# Nanobody replacements against a Hyphomonadaceae thioesterase family protein

The target was a thioesterase family protein from Hyphomonadaceae.

Target sequence: MTTITIPPAFNGPPGSGNGGYSAGLLAAHLDGPHTIRINAPIPLNRPLAMRREDGITTLHDGDAVIMTARPEAPSIAPRPAPSFEAAKDASEHPRPFGAGEQSVCFVCGRNRAEGEGLRIFCGQLDDGETAATVWTPHETFGGEDGLVRPEILWSALDCPGGFSLPDVDRALLGEMNAEILERPPVGEPLIIQAWRTGGKGRKHFAGTALYRPDGTLLAHADTVWFAVDTEQFEANA

Starting nanobody, numbered sequentially along the chain: EVQLVESGGGLVQAGGSLRLSCVASGITFDDSSMAWYRQPPGNERDWVATIDDRFTVYADSVKGRFTVSRDNAKNTLYLQMNSLEPEDTATYYCWDFVSMIWGQGTLVTVSS

This is the structural model for those sequences.
Amino acid sequence: MTTITIPPAFNGPPGSGNGGYSAGLLAAHLDGPHTIRINAPIPLNRPLAMRREDGITTLHDGDAVIMTARPEAPSIAPRPAPSFEAAKDASEHPRPFGAGEQSVCFVCGRNRAEGEGLRIFCGQLDDGETAATVWTPHETFGGEDGLVRPEILWSALDCPGGFSLPDVDRALLGEMNAEILERPPVGEPLIIQAWRTGGKGRKHFAGTALYRPDGTLLAHADTVWFAVDTEQFEANA
Amino acid sequence: EVQLVESGGGLVQAGGSLRLSCVASGITFDDSSMAWYRQPPGNERDWVATIDDRFTVYADSVKGRFTVSRDNAKNTLYLQMNSLEPEDTATYYCWDFVSMIWGQGTLVTVSS
């Protein structure tokens, strides 16, 4: 019996697991690329049981389905990297997204310490559409090999997709499919870029990508987001 | 503002069938996840079934007897319940993942 437990430190909204982190942990048990859908709020600090049937993998809290993984190649072509300087300039003027100054999200929470949270905050490039930032992974996010752990790379490719959504202040990650080409060492600055590719109604599609400063692609993802009303979400969360 | 309203509950004899509806307002249904839960009298809320655009998944206790479906044009989630047993007696709730909203529930009573 295979189980996955999301530690409390890797939360998205308070009390729920971060979507990218949790999907990354599930992806470590899968062969080849998968689209991972989040079907329910992700429990923290509780063993979630993995089931496999007919090529589909699901993660359960008791009987209830939390996540569903299906084999599927990513469909969004990664874009060429912006220059490091352009990404750095964007990072100095991050756009508002999520719970803002009160956010405790593992990835984009401002109310998390360096080495505790990823502290990834995106701004816009000069095209007024593409989100970008720079990120230096803290040593606490490395494996024994000194390279950023795979689930941390999935996390870093999550929230930037939300930052890329025009006129959307709050959104939940619905699906993610990431491909890691090369794991970078901790302690070295990286470029993150995200761009919206489409949407209908409250559903938005975005690509995300991670690069070395020289523009070498390290990882990329398809992300699917559902825009939410901030007041109603906070009342019900 | 999103609201969910369940209907279709009632008294039914064992072996019978009911169809529950959950109508949403304040959103247009899309392919996001929705679910049915039930709360038997004096017990905690149990998961029944989940639907999204690609899958339906059922609790073992209802598999083969219950069918969840969704009509996005009518903003309505359905639960077709067949071969009902007294243990299916509960208040049934629909759940929307995106809004994190529950409905108010509809009572199903299965008599022996």

All structures and binding outcomes described here were computed, not measured.

## 1. D52→E

The D52→E mutant was predicted to bind far less well than the starting design. Binder D52, in CDR2, had formed a salt bridge with target R37 and a hydrogen bond with target N39. The mutant could not be placed reliably on the target. Glutamate keeps the charge, so its extra length probably disrupted this paired contact.

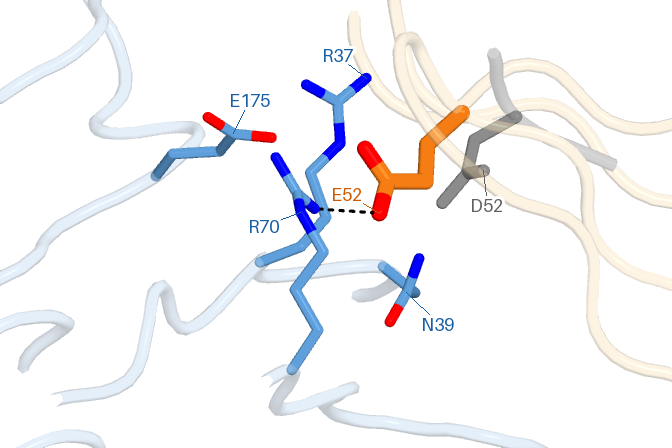
D52→E near target R37 and N39, with the old side chain gray, the new one orange and target residues blue. Dashes in these pictures mark polar contacts in a single prediction; the text goes by what most predictions agree on, which may be fewer bonds.

## 2. D31→E, D53→L, S99→G

Modelled with the target, the mutant carrying D31→E, D53→L and S99→G appeared a weaker binder than the current lead. Binder D31 (CDR1) and D53 (CDR2) had formed salt bridges with target K203 and R37, respectively, while S99 (CDR3) only grazed target N236. Removing an acid beside R37 may have hurt, but the mutant's orientation was uncertain and no replacement was tested alone.

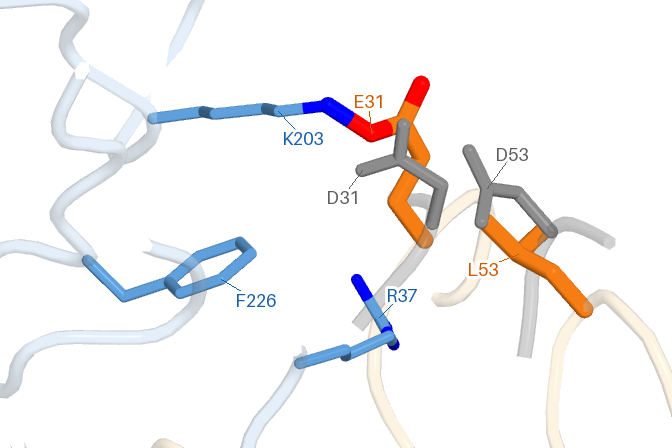
D31→E and D53→L with target R37, K203 and F226.

## 3. S32→V

With S32→V, predicted binding was looser than in the current lead. Binder S32, in CDR1, had rested against target F226. No dependable complex emerged, perhaps because a branched, nonpolar side chain fitted poorly in the space serine had occupied.

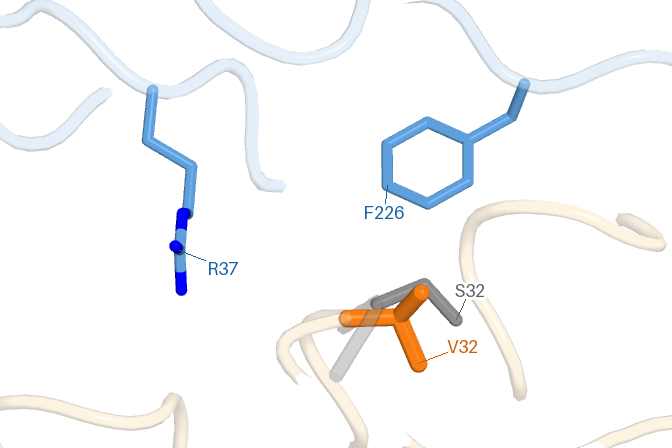
S32→V with target R37 and F226.

## 4. D30→M

The D30→M mutant greatly underperformed the current lead in predicted binding. Binder D30, in CDR1, had also touched target F226, and the mutant had no well-defined placement. That contact alone did not explain the loss, although an acid may suit the nearby basic stretch of target K200, R202 and K203.

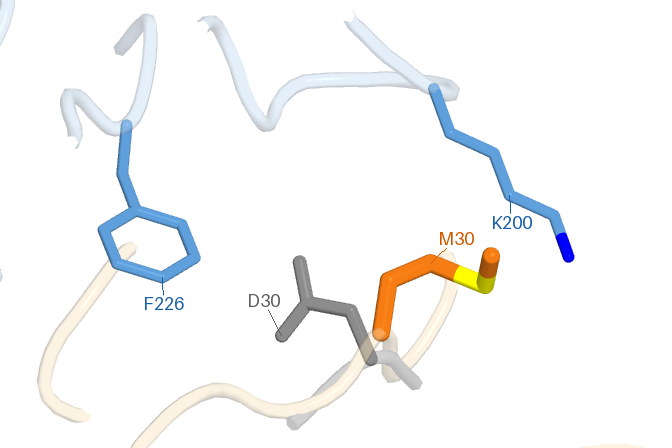
D30→M with target K200 and F226.

## 5. I27→Y, S33→D, F97→V

Combining I27→Y, S33→D and F97→V gave a seemingly much weaker binder than the current lead when modelled. In CDR1, I27 had lain against target R202, and S33 had hydrogen-bonded to target N39. In CDR3, F97 had covered target I38 through P41, a stretch valine is probably too small to span. The new contacts were unresolved, and any of the three replacements could have contributed.

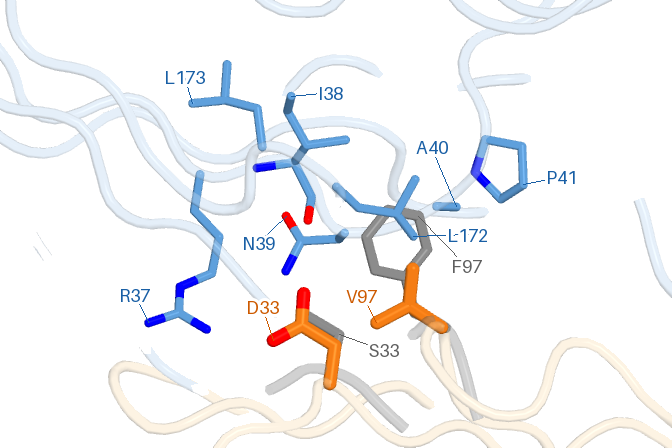
F97→V and S33→D, laid onto the earlier design's pose, with target I38, N39, A40 and P41.

## 6. F97→Y

F97→Y was predicted to tighten binding, and this mutant became the current lead. Binder Y97 kept the ring's contacts with target I38 through P41 and also reached L172. Elsewhere, binder S32 gained a hydrogen bond to target R202, and binder M100 met target P41. Tyrosine plausibly helped by preserving the broad aromatic face while extending its reach.

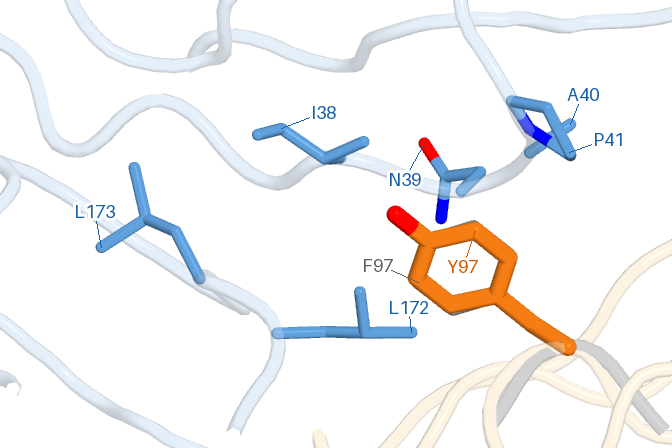
F97→Y with target I38 through P41, L172 and L173.

## 7. D30→A, S33→F, S99→A

Predicted binding of the D30→A, S33→F and S99→A mutant fell far below that of the current lead. In the lead, binder D30 formed a salt bridge with target R202, binder S33 hydrogen-bonded to the backbone and side chain of target N39, and the binder S99 backbone bonded to target N236. No trustworthy arrangement was found for the mutant. Losing the acid and putting a bulky ring in place of a hydroxyl were both plausible causes.

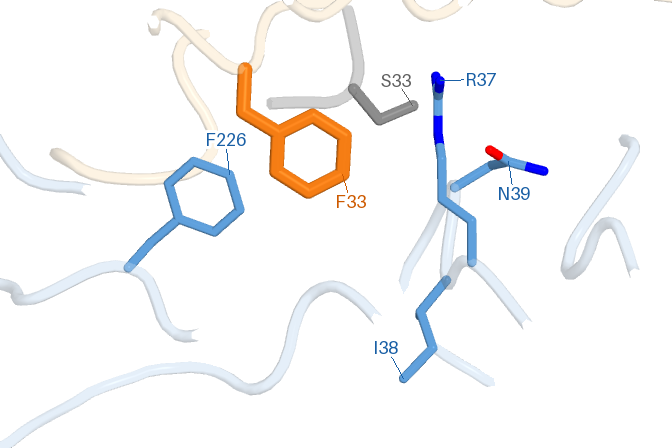
S33→F with target R37, I38, N39 and F226.

## 8. D30→Y, S32→N, T50→K

In the modelled complex, D30→Y, S32→N and T50→K together appeared to bind much more weakly than the current lead. Binder D30 and S32 had each engaged target R202 and F226, while T50, in CDR2, had sat against target N39 and V65. The binding mode became uncertain. Three larger side chains may have crowded the interface, and the shift toward positive charge may have suited this basic surface poorly.

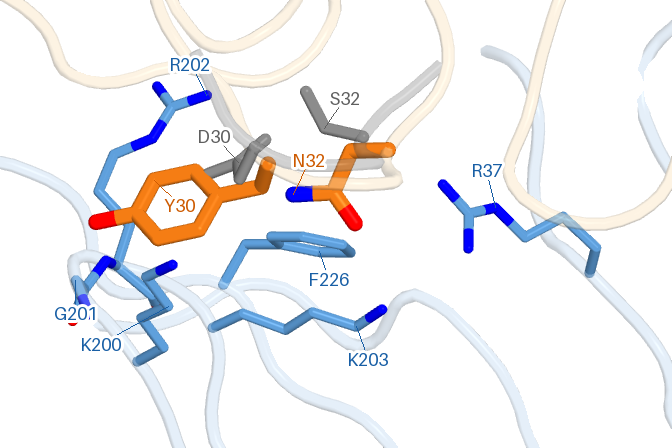
D30→Y and S32→N, laid onto the earlier design's pose, with target K200, R202, K203 and F226.

## 9. S32→T, F55→Y, V98→L

With S32→T, F55→Y and V98→L, binding was expected to be far looser than in the current lead. Binder S32 and V98 (CDR3) had both contacted target R202 and F226, and binder F55 (CDR2) had leaned on target T68. Each replacement was conservative but added bulk, which suggested a close fit, although the mutant's geometry was too uncertain to locate a clash.

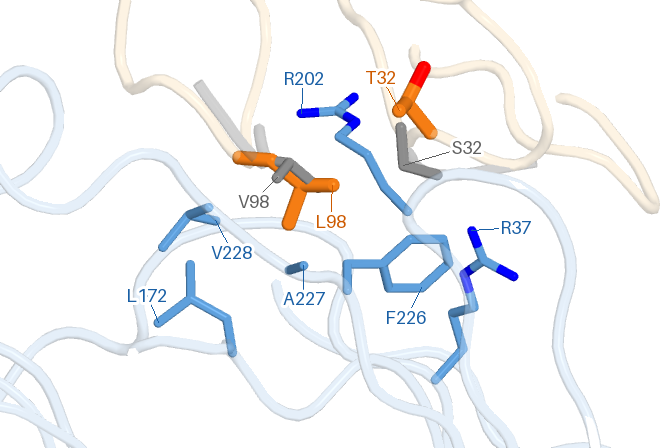
V98→L and S32→T with target L172, R202 and F226.

## 10. D30→T, D52→E, R54→S

The D30→T, D52→E and R54→S mutant trailed the current lead by a wide margin in computed binding. Binder D30, D52 and R54 had formed salt bridges with target R202, R37 and E72, respectively, and the mutant found no settled position. Any relief of repulsion between binder R54 and target R70 was apparently outweighed. D52→E, already damaging alone, may have been enough to cause the loss.

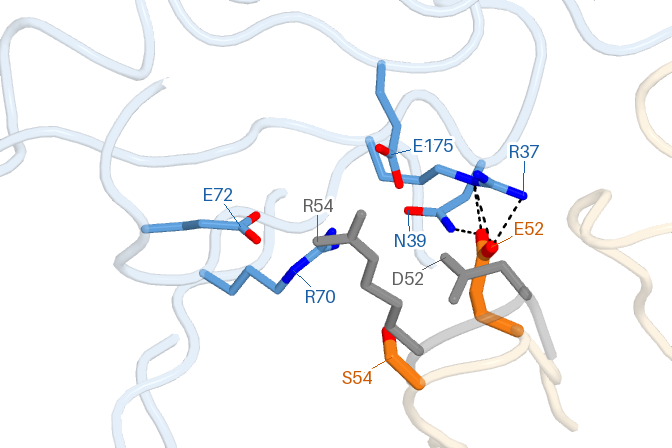
D52→E and R54→S with target R37, N39, R70 and E72.

## 11. V57→W

Modelled with the target, the V57→W mutant appeared a much stronger binder than the current lead and took its place, retaining Y97. Binder V57, in CDR2, had only brushed target V65, whereas tryptophan lay against both T58 and V65. The large ring probably filled space that valine had left open.

Binder D31 also gained packing against target K203, and the binder D60 backbone bonded to target D63. In exchange, binder W47 left target V65, and binder K63 lost a salt bridge with target E53.

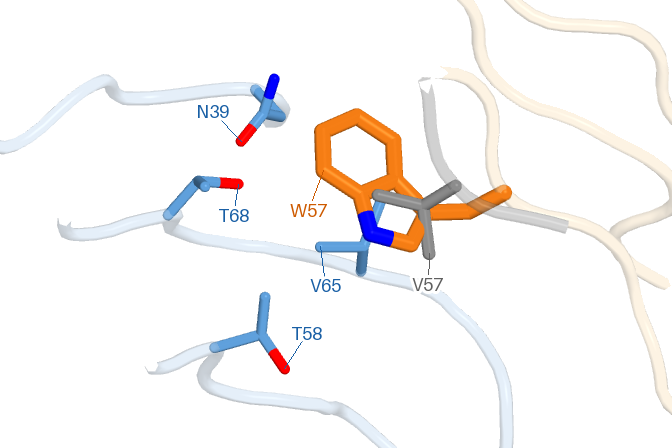
V57→W with target T58, V65 and T68.

## 12. F55→E

F55→E was predicted to loosen binding relative to the current lead. Binder F55 had packed against target I56 and T68, and glutamate traded these contacts for a salt bridge with target R70. Binder W57 also lost target T58, and binder Y97 lost target L172. The new charge pair apparently did not repay the lost packing.

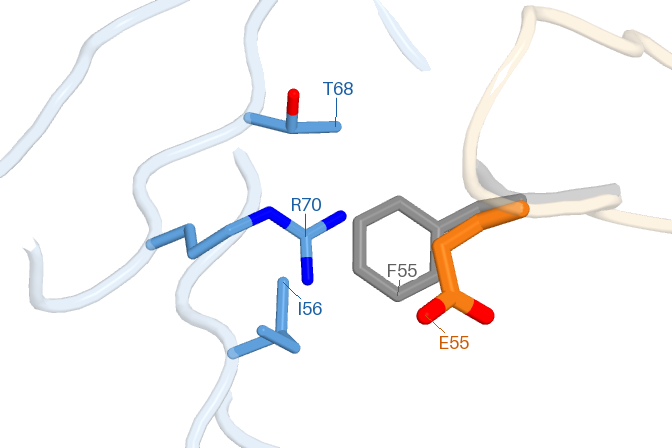
F55→E with target I56, T68 and R70.

## 13. D96→V, V98→A, M100→Q

The CDR3 mutant carrying D96→V, V98→A and M100→Q outperformed the current lead in predicted binding, and all three replacements were kept. Binder D96 had formed a salt bridge with target R202, whereas V96 made no persistent contact. Binder A98 retained target F226 but released R202. Binder Q100 kept target F233, exchanged P41 for L172 and formed a backbone hydrogen bond to target N236.

Binder Y97 gained a hydrogen bond to the target L173 backbone, while binder D30 and S32 lost their bonds to R202. A better-seated CDR3 may have outweighed these losses, but no single replacement could be credited.

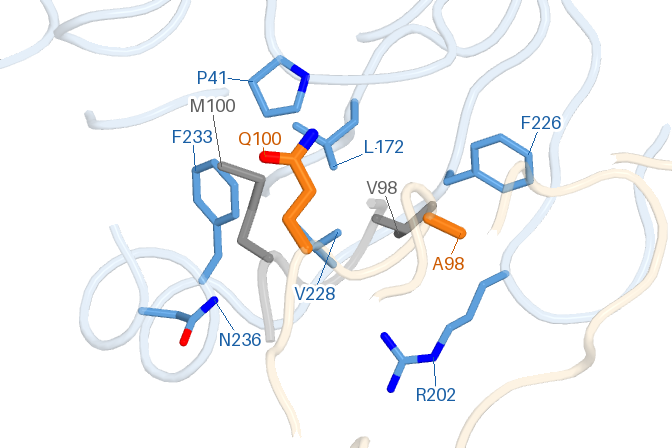
V98→A and M100→Q with target L172, R202, F226, F233 and N236.

## 14. W57→L

When modelled, the W57→L mutant seemed a weaker binder than the current lead. Both side chains touched target V65. Binder W47 regained V65, and binder W95 and Y97 met target N39, while binder D60 lost its packing against target D63. These contacts did not clearly explain the decline, but the advantage of tryptophan over both valine and leucine suggested that a broad ring mattered.

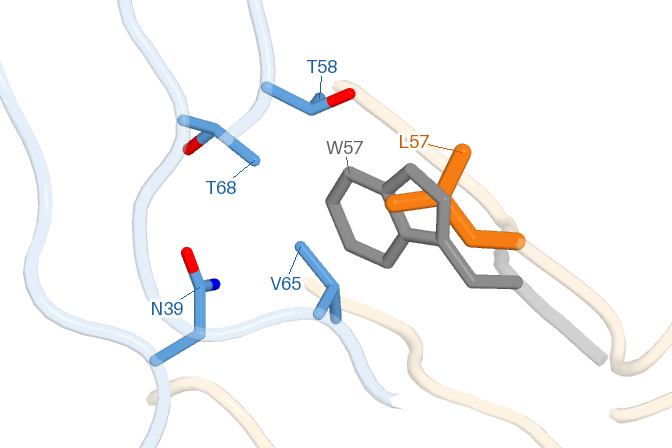
W57→L with target N39, T58 and V65.

## Final design and predicted preferences

The best design was mutant 13, which carried V57→W, D96→V, F97→Y, V98→A and M100→Q. It was predicted to bind far better than the starting nanobody, with a confidently modelled interface.

Final sequence: EVQLVESGGGLVQAGGSLRLSCVASGITFDDSSMAWYRQPPGNERDWVATIDDRFTWYADSVKGRFTVSRDNAKNTLYLQMNSLEPEDTATYYCWVYASQIWGQGTLVTVSS

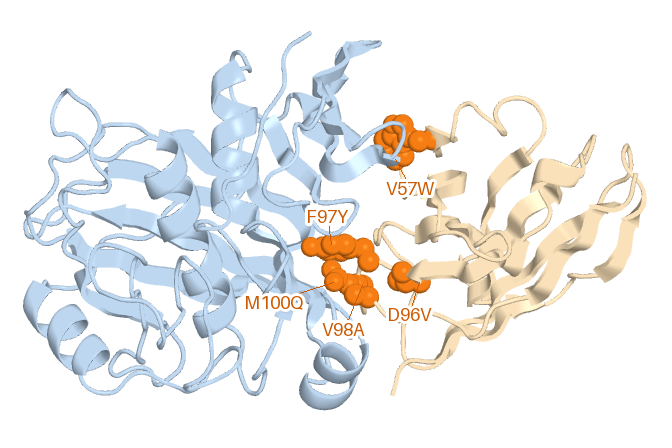
The final complex, with the target pale blue, the binder pale orange and side chains that differ from the start as orange spheres.

The predictions favored aromatic binder residues at three sites: tryptophan at 57 against target V65, phenylalanine at 55 against target I56, and tyrosine at 97 against target I38, A40 and F226, with a hydrogen bond to L173. Binder V96, A98 and Q100 were favored as a set.

Elsewhere they favored short polar side chains: binder D52 and S33 at target R37 and N39, binder S32 beside target F226, and aspartate at binder position 30, although its final role was unclear. Binder D31 and D53 kept their salt bridges with target K203 and R37 but were never varied alone. The predictions argued against lengthening binder D52, adding bulk at binder positions 30, 32 and 33, or trading aromatic packing for a smaller side chain or a salt bridge.